Interviewer: The target is an addiction module toxin of the HicA family.

Target sequence: MKIYSSREMAKIIGADGWYLVSHNGTSHQQYKHPTKKGRVTIPHPRKELDPKTAKSILKQAGLS

Starting minibinder: MTTVEFSIRNLRVALEVRDARELRGMAHSIRQMVVWALEEAEEEGGSERSERQMAAMREFIRNFERVIRMPEEEFFREFRRMLADLLRRLEQ

Here is the predicted structure of the unmutated complex.
Amino acid sequence: MKIYSSREMAKIIGADGWYLVSHNGTSHQQYKHPTKKGRVTIPHPRKELDPKTAKSILKQAGLS
Amino acid sequence: MTTVEFSIRNLRVALEVRDARELRGMAHSIRQMVVWALEEAEEEGGSERSERQMAAMREFIRNFERVIRMPEEEFFREFRRMLADLLRRLEQ
């Protein structure tokens, strides 16, 4: 079972074109995509994301 | 894509923001991204370019705590300067 960090997850969705957007908070990042709908939320910092959270992030990004 | 490359792209996006409140809402996310880039560079180490980039990222992180506390107009001016300076130094 692959365990992802928040840093690794951000790079994965970044490679797909997701970019940072504004939100008022210090423990999450919000992302949008130029052509995909919705947002992706990544909690940080996390050396190990819970697998359900990692799967949710990938699903939000349309990568799973 | 490296975390430095990801940072460069997002710094460019942030520099297009014209609203001070919007930019402040991005500030902590940008700081975290720079922290990740610094961590990655420290783990790999080894080149003069990498050392210059790390110095620039450390300076950004040090200045962040002062600038994030500034009133809105000063924050906007100063944080944009910080972003532009970091972008130039990462691209060198």

Designer: All structures and outcomes here are computed predictions, not measurements.

Interviewer: What does Glu43Trp, in the binder's second helix, do?

Designer: Predicted affinity decreases sharply. Glu43 forms a salt bridge with target Arg7, whereas the mutant has no reliably modelled binding position. Replacing a complementary charge with a bulky neutral ring is a plausible cause. The starting design remains our template.

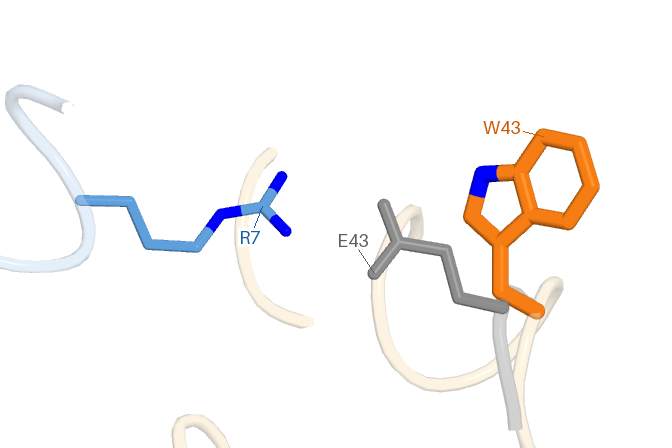
Glu43Trp beside target Arg7, with the old side chain gray, the new one orange and the target blue. Dashes in these pictures mark polar contacts in a single prediction; the text goes by what most predictions agree on, which may be fewer bonds.

Interviewer: And Gln32Leu, in the same helix?

Designer: The modelled interaction gets weaker, so glutamine stays. It both rests against target His44 and hydrogen-bonds to it. Leucine keeps the packing but has no polar group for the bond, which may explain the decline. Binder Met33 also loses contact with target Leu20.

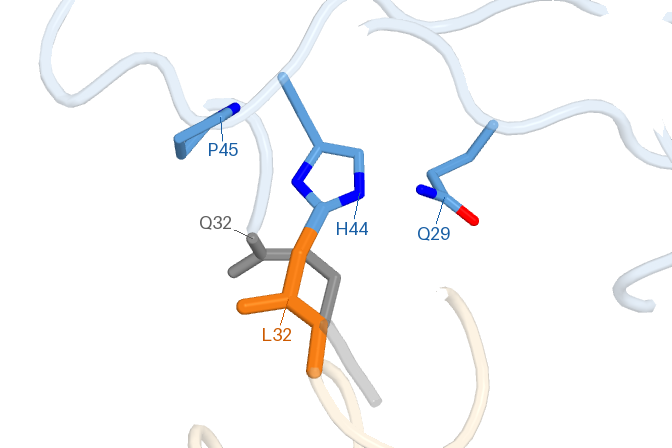
Gln32Leu with target Gln29, His44 and Pro45.

Interviewer: How does Phe6Arg fare in the first helix?

Designer: It is computed to be highly unfavorable. Phe6 lies against target Gly14 and Tyr31, and with arginine no dependable complex emerges. Glycine leaves room for a flat ring to approach the backbone, and a flexible, charged side chain probably fits that surface poorly.

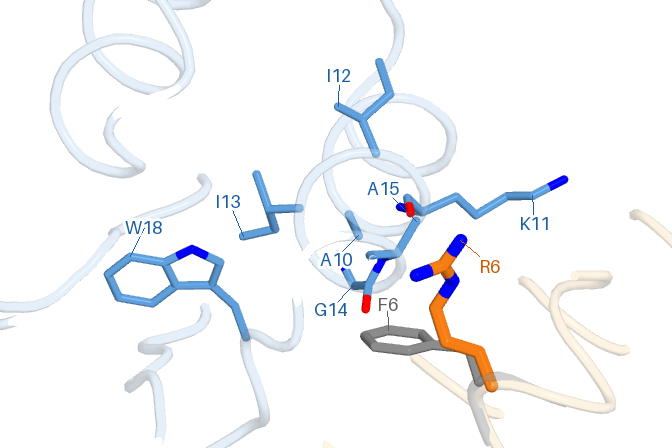
Phe6Arg overlaid on the template's pose, near target Ala10, Gly14 and Trp18.

Interviewer: What about Glu43Tyr?

Designer: Predicted affinity falls steeply. The salt bridge to target Arg7 is no longer possible, and the binder's placement becomes uncertain. Two aromatic substitutions now behave alike here, suggesting that a ring cannot stand in for the negative charge.

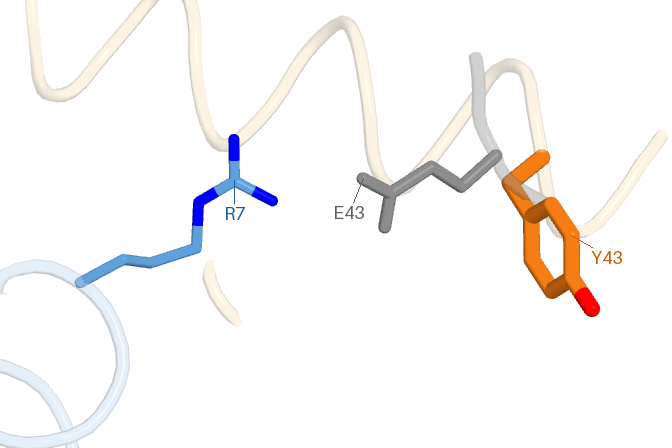
Glu43Tyr beside target Arg7.

Interviewer: What happens with Met26Tyr, in the second helix?

Designer: The modelled interaction gets much weaker. Met26 nestles against Val21 and Ser22 on a target strand, while the mutant cannot be placed with confidence. Flexible methionine may follow that surface in a way a rigid ring cannot.

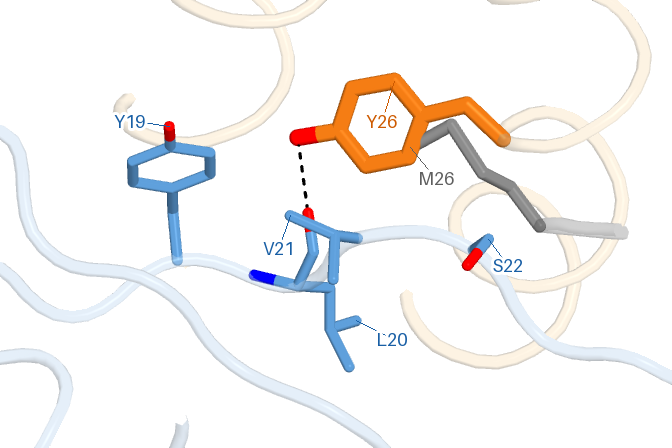
Met26Tyr with target Tyr19, Leu20, Val21 and Ser22.

Interviewer: And Trp36Ser, further along that helix?

Designer: There is a large decrease in predicted affinity. Trp36 spans target Ser6, Arg7, Ala10, Gln29 and His44. Serine is too small to cover that patch, which is probably why no convincing bound arrangement remains.

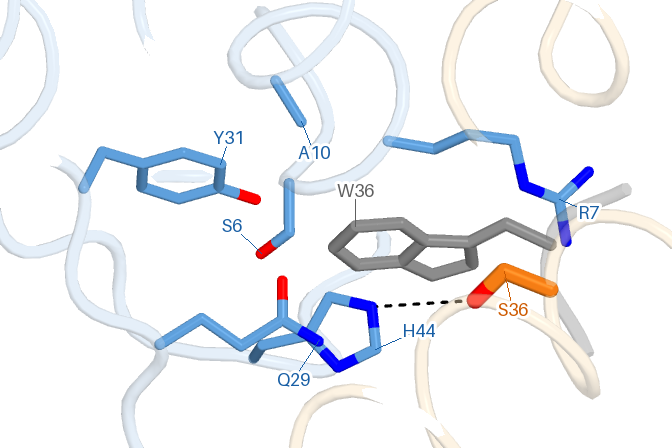
Trp36Ser with target Ser6, Arg7, Ala10, Gln29, Tyr31 and His44.

Interviewer: What does Met1Gly do at the binder's amino terminus?

Designer: It is computed to be very unfavorable. Met1 touches target Gly14, and without its side chain the binding geometry is unresolved. That modest contact does not readily explain so large an effect.

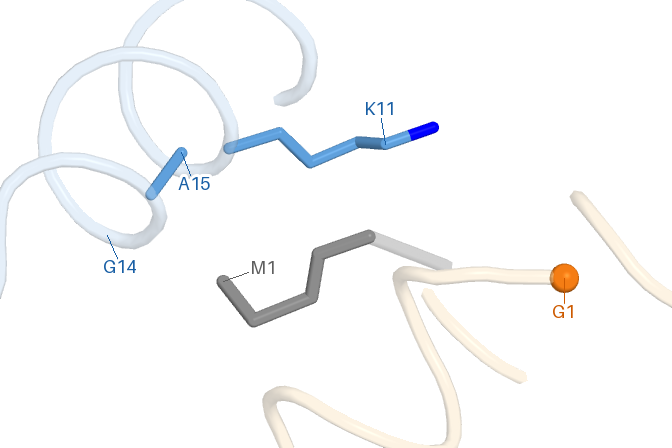
Met1Gly overlaid on the template's pose, with target Lys11, Gly14 and Ala15.

Interviewer: How about Glu39Tyr, in the second helix?

Designer: Predicted affinity decreases greatly, so the template is still the starting design. Like Glu43, Glu39 pairs with target Arg7, and the tyrosine mutant yields no trustworthy complex. This arginine appears to need both acidic partners.

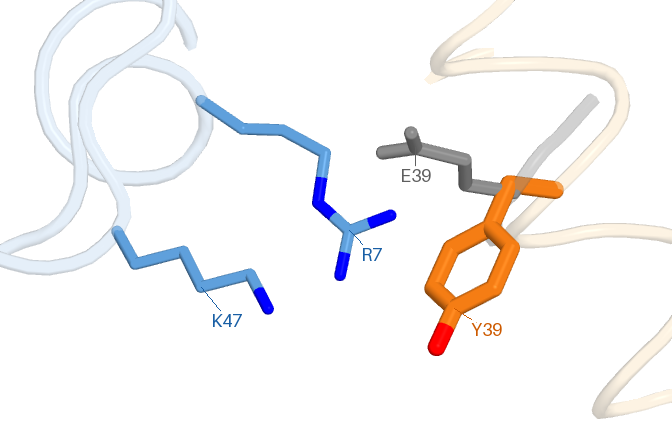
Glu39Tyr with target Arg7 and Lys47.

Interviewer: And Glu16Ala, in the first helix?

Designer: The modelled interaction gets stronger, and this mutant becomes the template. Neither side chain touches the target consistently, so contacts do not explain the gain. Alanine's preference for helices might help, but that is conjecture.

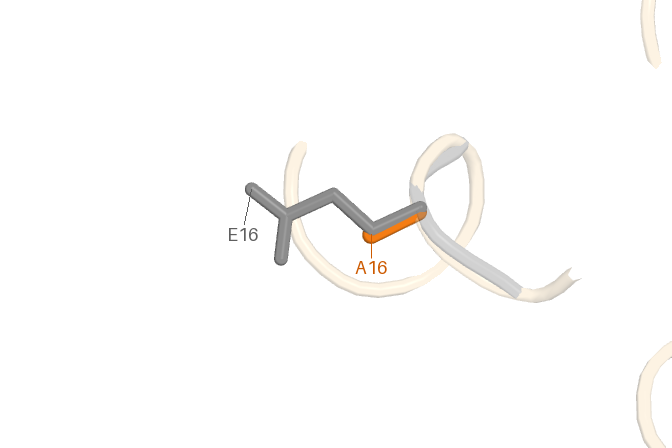
Glu16Ala, with no target residue near enough to draw.

Interviewer: What comes of Ser29Gln, in the second helix?

Designer: Predicted affinity decreases, and serine stays. Ser29 sits against target Leu20. Glutamine retains that contact, hydrogen-bonds to the backbone of target Val21 and Gln30, and meets target Gln29 through packing and a bond from its own backbone. These additions do not account for the decline, though accommodating a longer side chain may carry a cost.

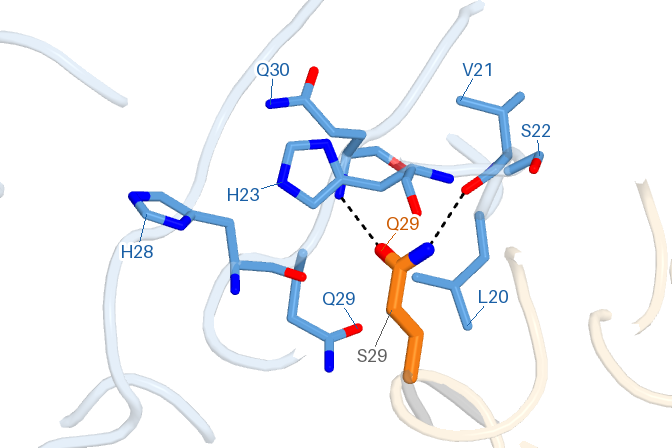
Ser29Gln with target Leu20, Val21, Gln29 and Gln30.

Interviewer: What about Asn10Asp, in the first helix?

Designer: The modelled interaction gets far weaker. Asn10 leans on target Leu20 and hydrogen-bonds to its backbone, but the mutant has no well-defined position on the target. Aspartate is similar in shape, so the likely trouble is its charge or its inability to donate a hydrogen bond.

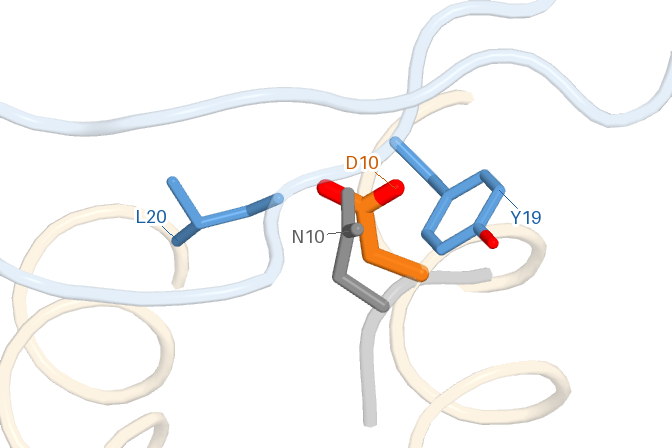
Asn10Asp with target Tyr19 and Leu20.

Interviewer: And Thr3Leu, near the start of that helix?

Designer: Predicted affinity increases greatly, and Leu3 joins Ala16 in the template. Threonine only grazes target Arg7 and Lys11, while leucine settles against both. Their charged tips sit on long hydrocarbon stems, which probably suit a larger nonpolar neighbor.

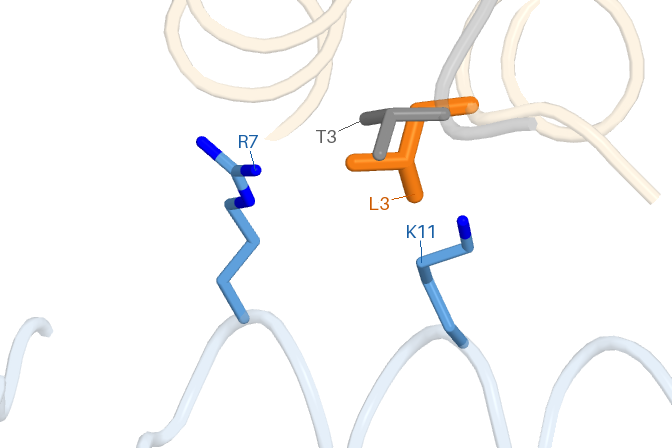
Thr3Leu with target Arg7 and Lys11.

Interviewer: How does Ser29Phe compare with that template?

Designer: It is computed to be unfavorable and is not kept. Serine touches target Leu20 and makes a backbone hydrogen bond to target Gln29. Phenylalanine lacks that bond but contacts target Leu20, His23, Ser27, His28 and Gln29. Binder Met1, Arg9 and Trp36 also gain contacts.

Nearby, however, binder Gly25 loses its backbone bond to target His23, binder His28 leaves target Thr26, and binder Gln32 stops packing against target His44. Both larger residues tried at position 29 fare worse, suggesting that a small one lets the helix seat properly.

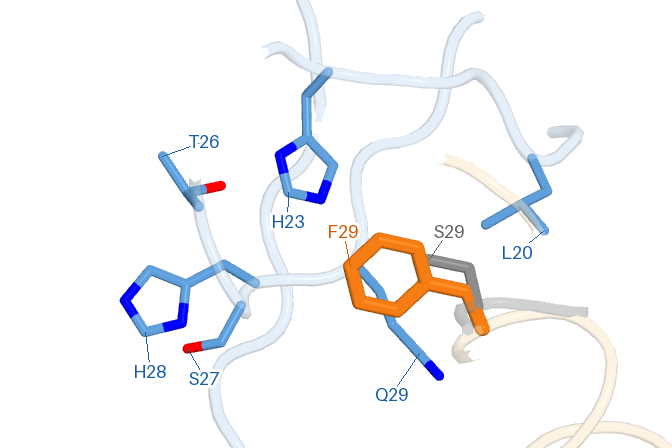
Ser29Phe with target Leu20, His23, Thr26, Ser27, His28 and Gln29.

Interviewer: What does Glu22Arg do, early in the second helix?

Designer: Predicted affinity drops sharply. The backbone of Glu22 hydrogen-bonds to target Ser22, whereas arginine merely brushes target Val21. Binder Arg9 and Ser29 lose bonds to target Trp18 and Gln29, respectively, and binder Phe6 parts from target Ala10. Since the original bond uses the backbone, the side chain may act indirectly by shifting the binder.

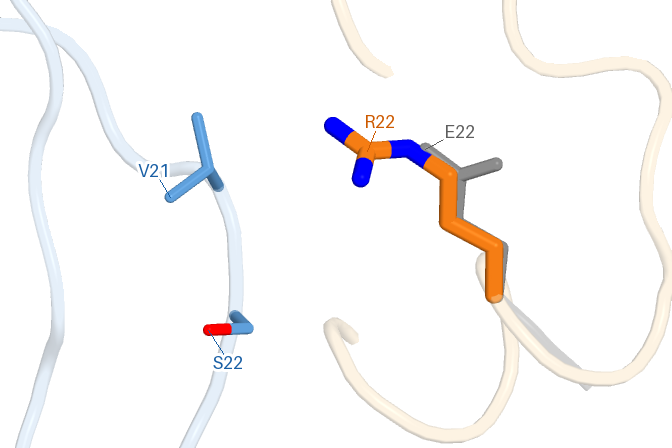
Glu22Arg with target Val21 and Ser22.

Interviewer: And Ile30His, in the same helix?

Designer: This substitution is computed to be favorable and enters the template. Isoleucine hardly reaches target Leu20, while histidine rests against it. Binder Phe6 gains contact with target Trp18, binder Met33 with target Tyr31, and the backbone of binder Met1 bonds to target Lys11, although binder Gln32 loses its packing against target His44. The ring may help the surfaces fit more closely.

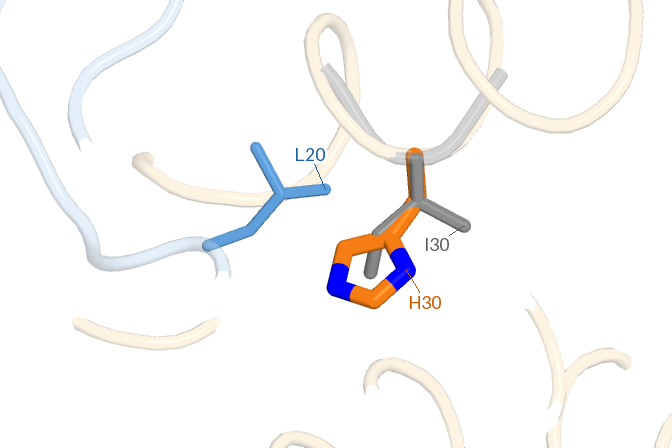
Ile30His beside target Leu20.

Interviewer: What about Met33Asp, one turn along?

Designer: The modelled interaction gets much weaker, so methionine stays. It contacts target Leu20 and Tyr31, while aspartate reaches only Leu20. The newly gained contacts of binder Met1 and Phe6 disappear too. Burying a charge against this hydrophobic patch is probably costly.

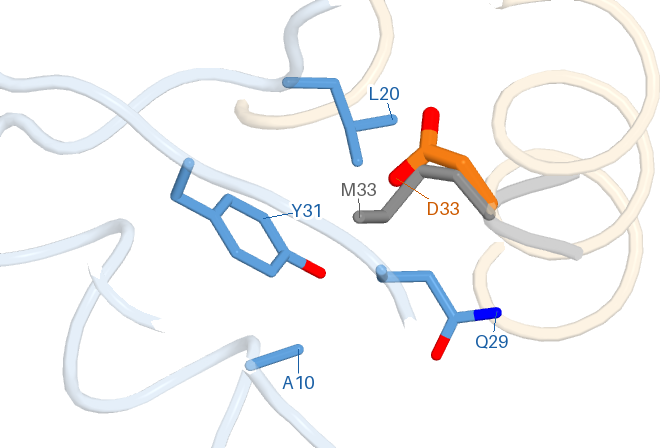
Met33Asp with target Ala10, Leu20, Gln29 and Tyr31.

Interviewer: Which design is best overall?

Designer: Glu16Ala+Thr3Leu+Ile30His, which has a confidently modelled interface and far higher predicted affinity than the start.

Its sequence: MTLVEFSIRNLRVALAVRDARELRGMAHSHRQMVVWALEEAEEEGGSERSERQMAAMREFIRNFERVIRMPEEEFFREFRRMLADLLRRLEQ

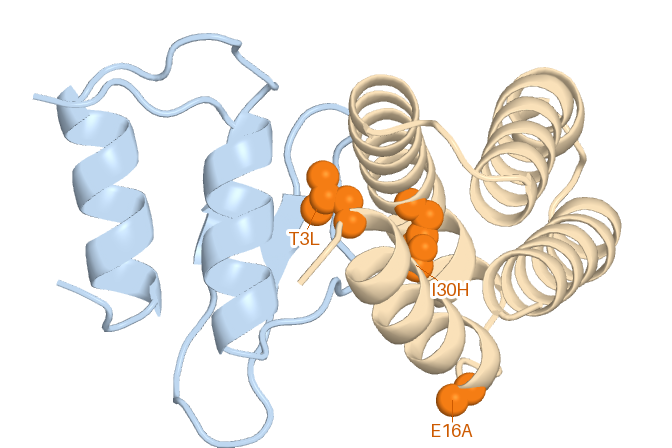
The whole complex, with the target pale blue, the binder pale orange and the Thr3Leu, Glu16Ala and Ile30His side chains as orange spheres.

Interviewer: What does this target want from a binder?

Designer: Around target Arg7 and Lys11, the predictions favor both opposite charge and nonpolar packing. Binder Glu39 and Glu43 pair with the arginine, the untested Glu40 pairs with the lysine, and Leu3 lies against both. They also favor large aromatics at binder Phe6 and Trp36, and keeping Met1.

Along target Leu20 to Ser22, they favor the binder's flexible Met26 and Met33, the ring of His30, a neutral amide at Asn10 and a small residue at Ser29. Elsewhere on the binder, Ala16, Glu22 and Gln32 are preferred to the alternatives tried.

They argue against replacing the acids that face target Arg7 with aromatics, putting charge at binder positions 6, 10 or 33, reversing it at 22, shrinking 1 or 36, and enlarging 26 or 29, even when the larger side chain makes more contacts.